User: The target is the cyanophage baseplate Pam3 plug gp18 domain-containing protein from Gallibacterium.

Target sequence: MAIYSIPLKATPNQELIVNLGNQNIGITLITRNNNSLYISVTADSETIINNRICRANQPLIDAQYKPINGELMIVDKLGDADPVWQDLNSRYILYWIDKDEF

Starting nanobody: QVQLQESGGGLVQAGGSLRLSCTASGRTFSDYDAGWFRQAPGKDREFVAAIMVGGILTDNAGSVKGRFTISRDNAKNTVYLQMNSLKPEDTAVYYCAAGNVQDARSVSEYDYWGQGTQVTVSS

The predicted pose of the binder on its target:
Amino acid sequence: MAIYSIPLKATPNQELIVNLGNQNIGITLITRNNNSLYISVTADSETIINNRICRANQPLIDAQYKPINGELMIVDKLGDADPVWQDLNSRYILYWIDKDEF
Amino acid sequence: QVQLQESGGGLVQAGGSLRLSCTASGRTFSDYDAGWFRQAPGKDREFVAAIMVGGILTDNAGSVKGRFTISRDNAKNTVYLQMNSLKPEDTAVYYCAAGNVQDARSVSEYDYWGQGTQVTVSS
């Protein structure tokens, strides 16, 4: 199981494309009411998850049947608080985890 | 500046166990991803295991999967490598490393390194 960090910007909203798991992974992060962070993910332009709330320290996708070759997790360096955009890429690190059993 | 010190190496018979420790000073380990690498004589330094910030995500090289376990104790500012079912092929100098890495398996991405501890596994 290989682990990669994905650099983010500390901005309320962002969109990036990164090649991971031999796929083009599209990631959109949007801040909503009460400073809650939401994520949408595509793999090779196919929607994997849409507008899901980010919770720290647990799988963001959590679906083995979907056509994506990995998992995403935001880790809180300090505890178990849900991520806020102000602390992206400092307190909160986004990781990609390759699927081991392909 | 982070200073890393490994301990726990030694001579052990095949099938035995050792636990390596890596203690940080200067700054806390909790800020960094941590890894164990090893180097046998005449070979390149190779990835053994990594543990990411927060202690939740870990990675093991295929050659040690199921036998070695990396862990961290932030209260003791220490990272561990539990090595079970040791084989003569595991004989190497083991290095602790720390950094904020993009690829946890990449030697070049770790900024801080210990001096190494010798592990020798006899047949």

Expert: All structures and binding effects here are a prediction model's presumably reasonable guesses, not measurements.

User: Numbering sequentially, the first candidate changes the binder's I to V at position 56 and D to E at position 59. Is it better, worse or the same?

Expert: Predicted worse, so the start remains the baseline. In CDR2, V56 keeps target N57 and adds M73, while the longer E59 adds target M1, A2 and a hydrogen bond to the I3 backbone. These gains don't explain the decline.

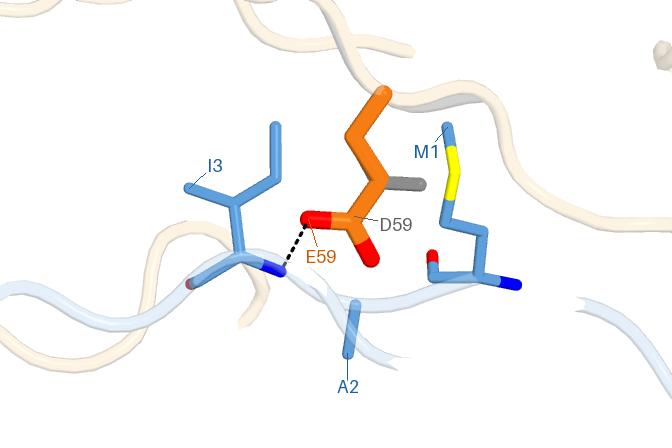
D to E at position 59 beside target M1, A2 and I3, with the old side chain gray, the new orange and target residues blue. Only one of the repeated predictions is pictured each time, with dashes for its possible hydrogen bonds; some don't hold up in repeat predictions, and the text doesn't count them.

User: True or false: L to T at position 57 with T to Q at position 58 weakens predicted binding.

Expert: True, greatly. CDR2's L57 rests against target I3, M73, Y95 and I97, while binder T58 only grazes the target. The candidate cannot be placed reliably; small, polar threonine may cover that hydrophobic patch poorly.

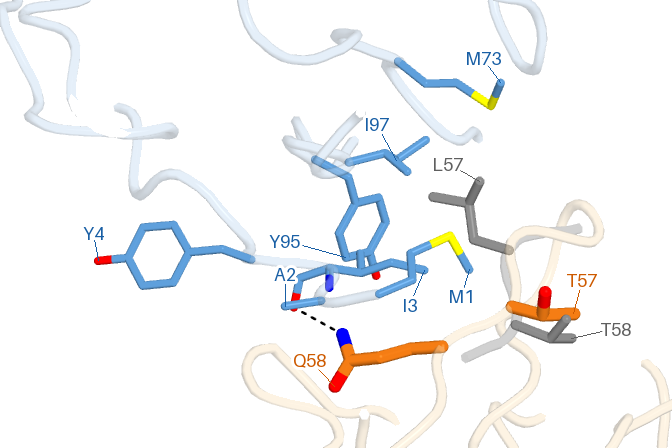
L to T at position 57 and T to Q at position 58, near target I3, M73, Y95 and I97.

User: Do V to T at position 53 and I to G at position 56 leave binding better or worse?

Expert: Worse, as modelled. T53 keeps target K77 but loses Y95, and glycine gives up target N57. Binder R105 picks up target A2, apparently too little to offset CDR2's reduced nonpolar surface.

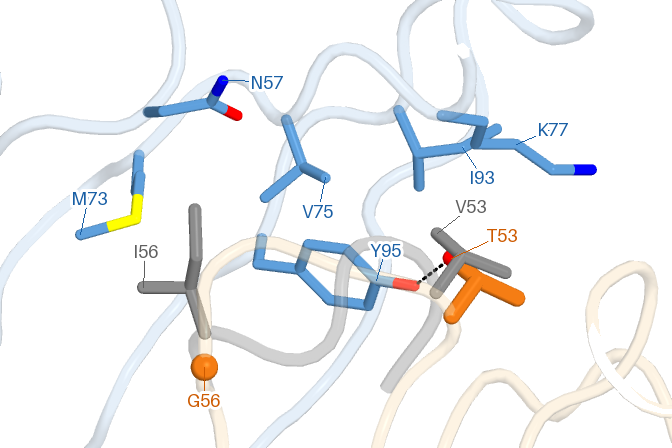
V to T at position 53 and I to G at position 56, near target N57, K77 and Y95.

User: What happens to affinity with D to E at position 33 and M to I at position 52?

Expert: Predicted affinity falls. CDR1's E33 preserves the hydrogen bond to target Y95, and CDR2's I52 retains target I3 and Y95 while adding V75. However, binder V53 loses Y95, so the replacements may disturb the fit around that ring.

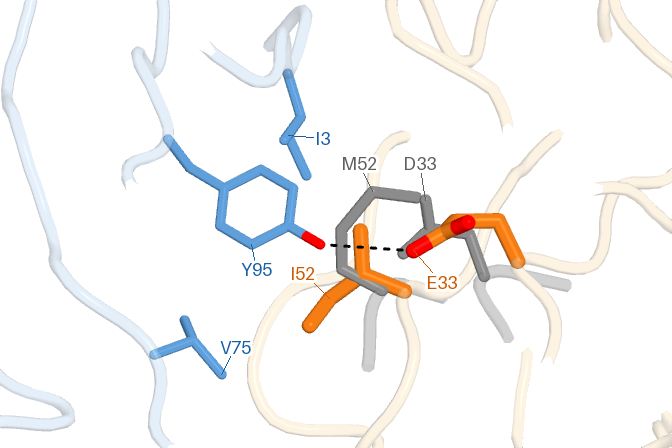
D to E at position 33 and M to I at position 52, near target I3, V75 and Y95.

User: Do T to S at position 28 and A to S at position 104 undermine the baseline?

Expert: No, predicted binding improves, and this becomes the baseline. CDR1's position 28 has no stable contact either way. In CDR3, S104 keeps alanine's backbone pairing with target I3, adding packing and another hydrogen bond to that backbone. Its small hydroxyl group plausibly helps, though neither replacement is tested alone.

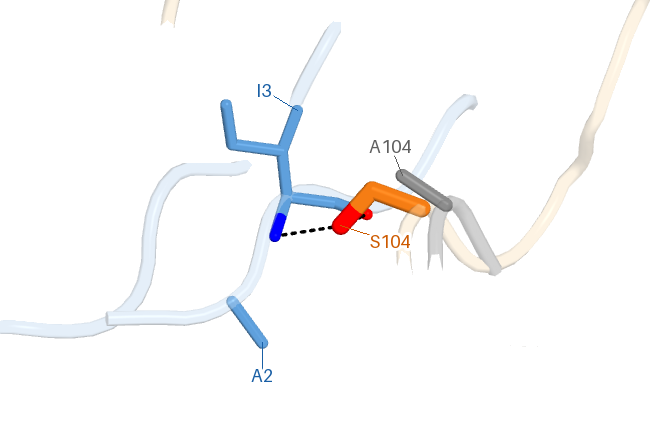
A to S at position 104, beside target A2 and I3.

User: Is V to P at position 101 with Q to Y at position 102 better, worse or the same?

Expert: Predicted better, and both join the baseline. These CDR3 positions keep their backbone hydrogen bonds to target S5, and Y102 now lies against target Y4 and S5, although binder I56 loses a contact with target M73. Aromatic packing could help, as could proline stiffening the loop.

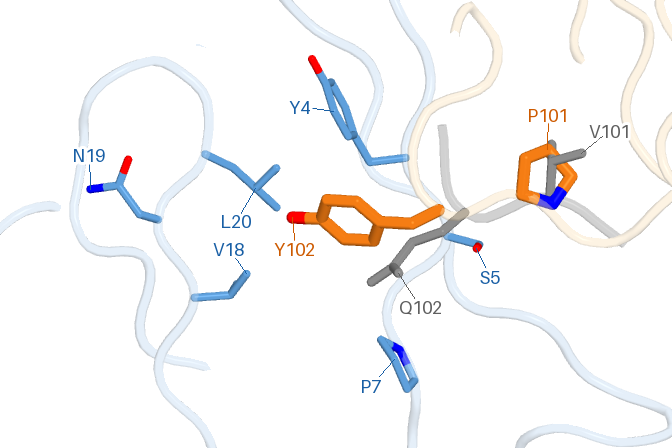
V to P at position 101 and Q to Y at position 102, near target Y4, S5 and P7.

User: True or false: M to R at position 52 with S to Y at position 104 makes a weaker binder.

Expert: True, far weaker in the prediction. M52 touches target I3 and Y95, and S104 fits against the I3 backbone. No dependable arrangement emerges for the candidate; charge at the first site or bulk at the second may be responsible.

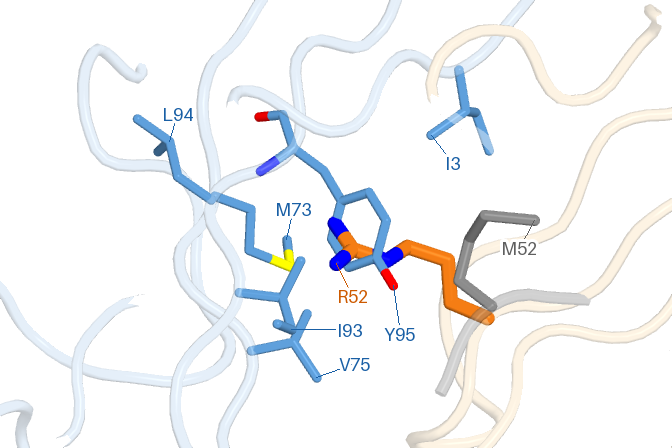
M to R at position 52, overlaid on the baseline pose near target I3 and Y95.

User: Tell me whether M to S at position 52 with D to Q at position 103 binds better or worse.

Expert: Much worse, by prediction. CDR3's D103 sits against target Y4, but the candidate's contacts are uncertain. Serine may be too small and polar to fill methionine's place, though this pair alone cannot assign blame.

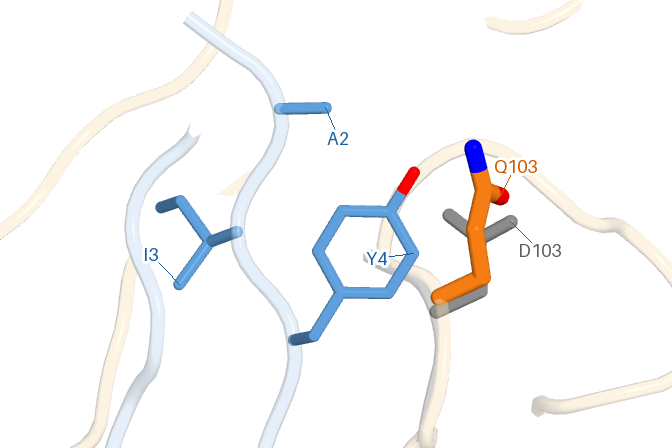
D to Q at position 103, near target A2, I3 and Y4.

User: How does affinity respond to M to Q at position 52 and R to I at position 105?

Expert: Computed affinity drops sharply. Q52 still meets target I3 and Y95, while CDR3's I105 keeps target A2 but loses M1. That hardly explains so large a fall, though burying a polar amide in place of methionine could be costly.

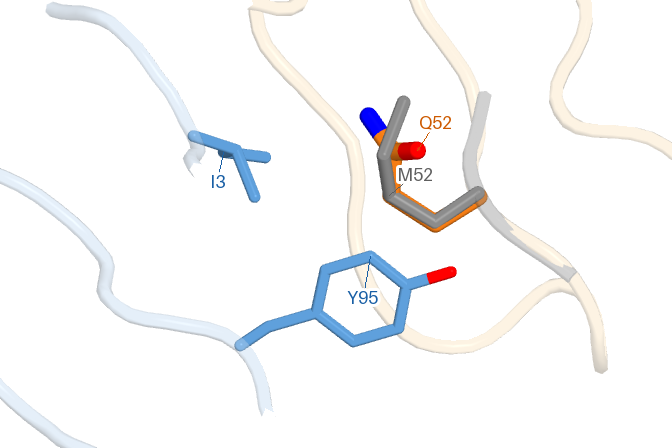
M to Q at position 52, beside target I3 and Y95.

User: Do D to W at position 31 and S to V at position 104 undermine what the baseline does well?

Expert: Yes, binding is expected to weaken. CDR1's W31 packs against target K77, which aspartate only brushes, and makes a backbone hydrogen bond to it. But V104, lacking a hydroxyl, loses serine's extra bond to target I3. Binder L57 also leaves I3, and R105 leaves target M1 and A2, suggesting a shifted fit.

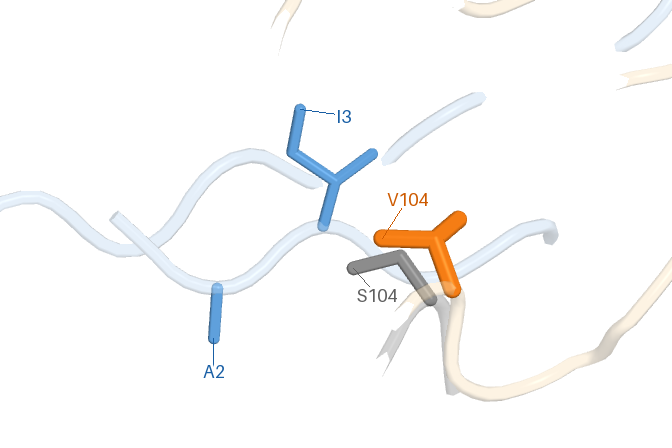
S to V at position 104, beside target A2 and I3.

User: Is P to S at position 101 with S to V at position 104 better, worse or unchanged?

Expert: Predicted far worse. In the baseline these positions hydrogen-bond to target S5 and I3; the candidate has no trustworthy placement. A looser loop might compound the loss of the hydroxyl at 104.

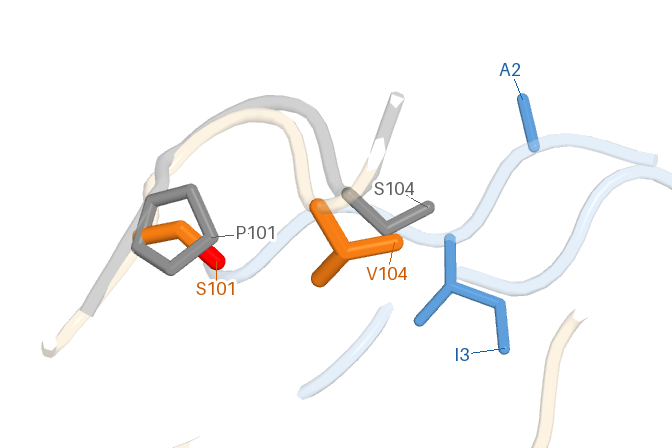
P to S at position 101 and S to V at position 104, with target A2 and I3.

User: True or false: D to E at position 59 with Y to L at position 102 weakens binding.

Expert: True, as modelled. L102 keeps the backbone pairing with target S5 but trades packing on Y4 and S5 for P7. E59 again reaches target M1, A2 and the I3 backbone, while binder L57 loses I3. Either the missing ring or the longer acid could be at fault.

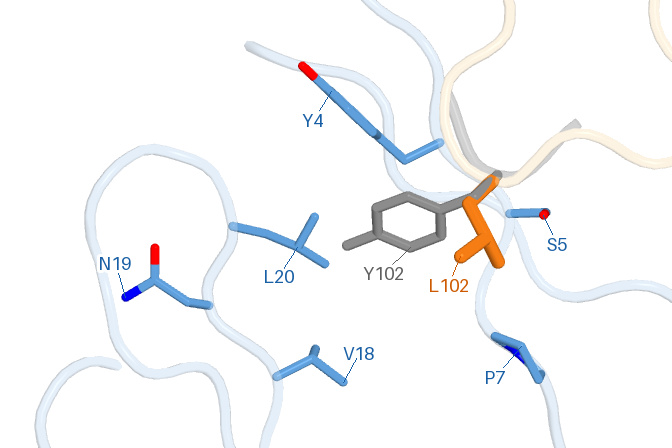
Y to L at position 102, near target Y4, S5 and P7.

User: Do V to K at position 53 and D to L at position 103 leave binding better or worse?

Expert: Predicted binding is much worse. V53 nestles against target K77, I93 and Y95, and D103 against target Y4; the new contacts cannot be established. Lysine might be repelled by K77, and leucine may suit 103 poorly.

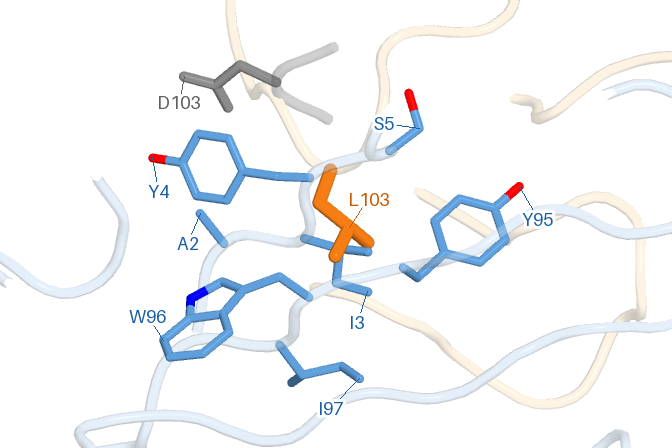
D to L at position 103, overlaid on the baseline pose near target A2 and Y4.

User: What happens to affinity with D to R at position 33 and R to Y at position 105?

Expert: Expected affinity falls steeply. D33 hydrogen-bonds to target Y95, and R105 touches target M1 and A2. The candidate's position is unresolved, but arginine cannot replace aspartate as a hydrogen-bond acceptor, which may matter.

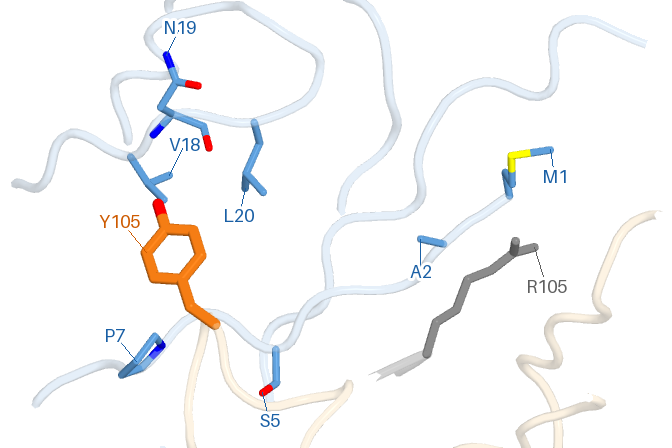
R to Y at position 105, overlaid on the baseline pose with target M1 and A2.

User: Do D to G at position 33 and V to I at position 53 set the baseline back?

Expert: Yes, predicted binding weakens. Glycine forfeits the bond to target Y95, and I53 keeps target K77 but loses I93 and Y95. A new salt bridge from binder D31 to K77 apparently cannot compensate.

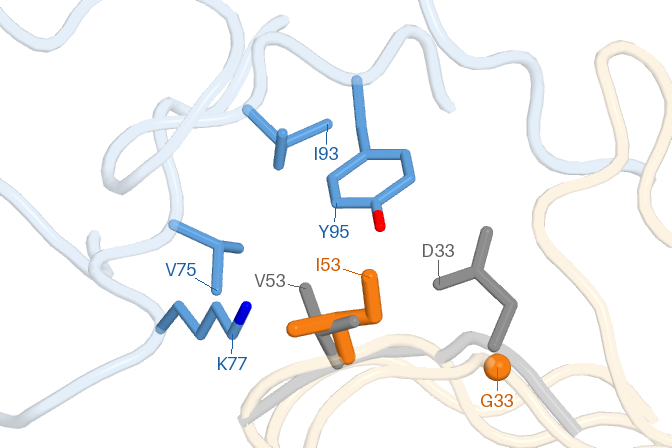
D to G at position 33 and V to I at position 53, near target K77, I93 and Y95.

User: Is S to G at position 30 with D to Q at position 103 better, worse or the same?

Expert: Predicted better, and both are kept. CDR1's G30 only skims target K77, where serine has no lasting contact. The longer, neutral Q103 stays against target Y4, adds a hydrogen bond to it and reaches A2. This suggests glutamine helps, and that its earlier setback comes from the accompanying serine at 52.

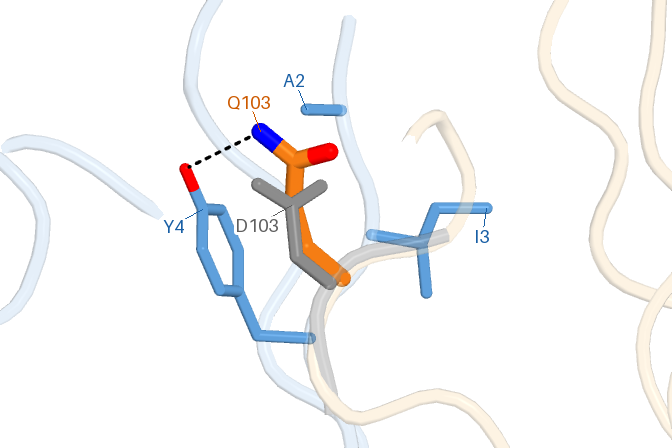
D to Q at position 103, beside target A2, I3 and Y4.

User: Which design is best overall?

Expert: This last candidate, predicted to bind far better than the start. It carries S28, G30, P101, Y102, Q103 and S104.

Final sequence: QVQLQESGGGLVQAGGSLRLSCTASGRSFGDYDAGWFRQAPGKDREFVAAIMVGGILTDNAGSVKGRFTISRDNAKNTVYLQMNSLKPEDTAVYYCAAGNPYQSRSVSEYDYWGQGTQVTVSS

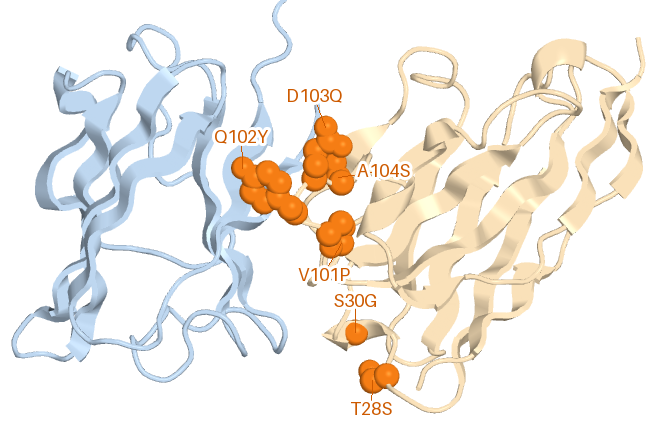
The final complex, with the target pale blue, the binder pale orange and changed side chains as orange spheres.

User: What does this target want from a binder?

Expert: The predictions favor a CDR3 whose backbone pairs with the target strand from I3 to S5, with rigid P101, aromatic Y102 and hydrogen-bonding Q103 beside target Y4, and small, hydroxyl-bearing S104 at target I3.

Around target Y95, they favor the short acid D33 and hydrophobic M52, V53 and L57 on the binder. Binder I56, D59 and R105 add packing, and K65 forms a salt bridge with target D100.

Because replacements come in pairs, individual preferences remain inferences. The predictions discourage polar or charged residues at binder 52, 53 and 57, valine or tyrosine at 104, and trading the fit around target Y95 for extra contacts elsewhere.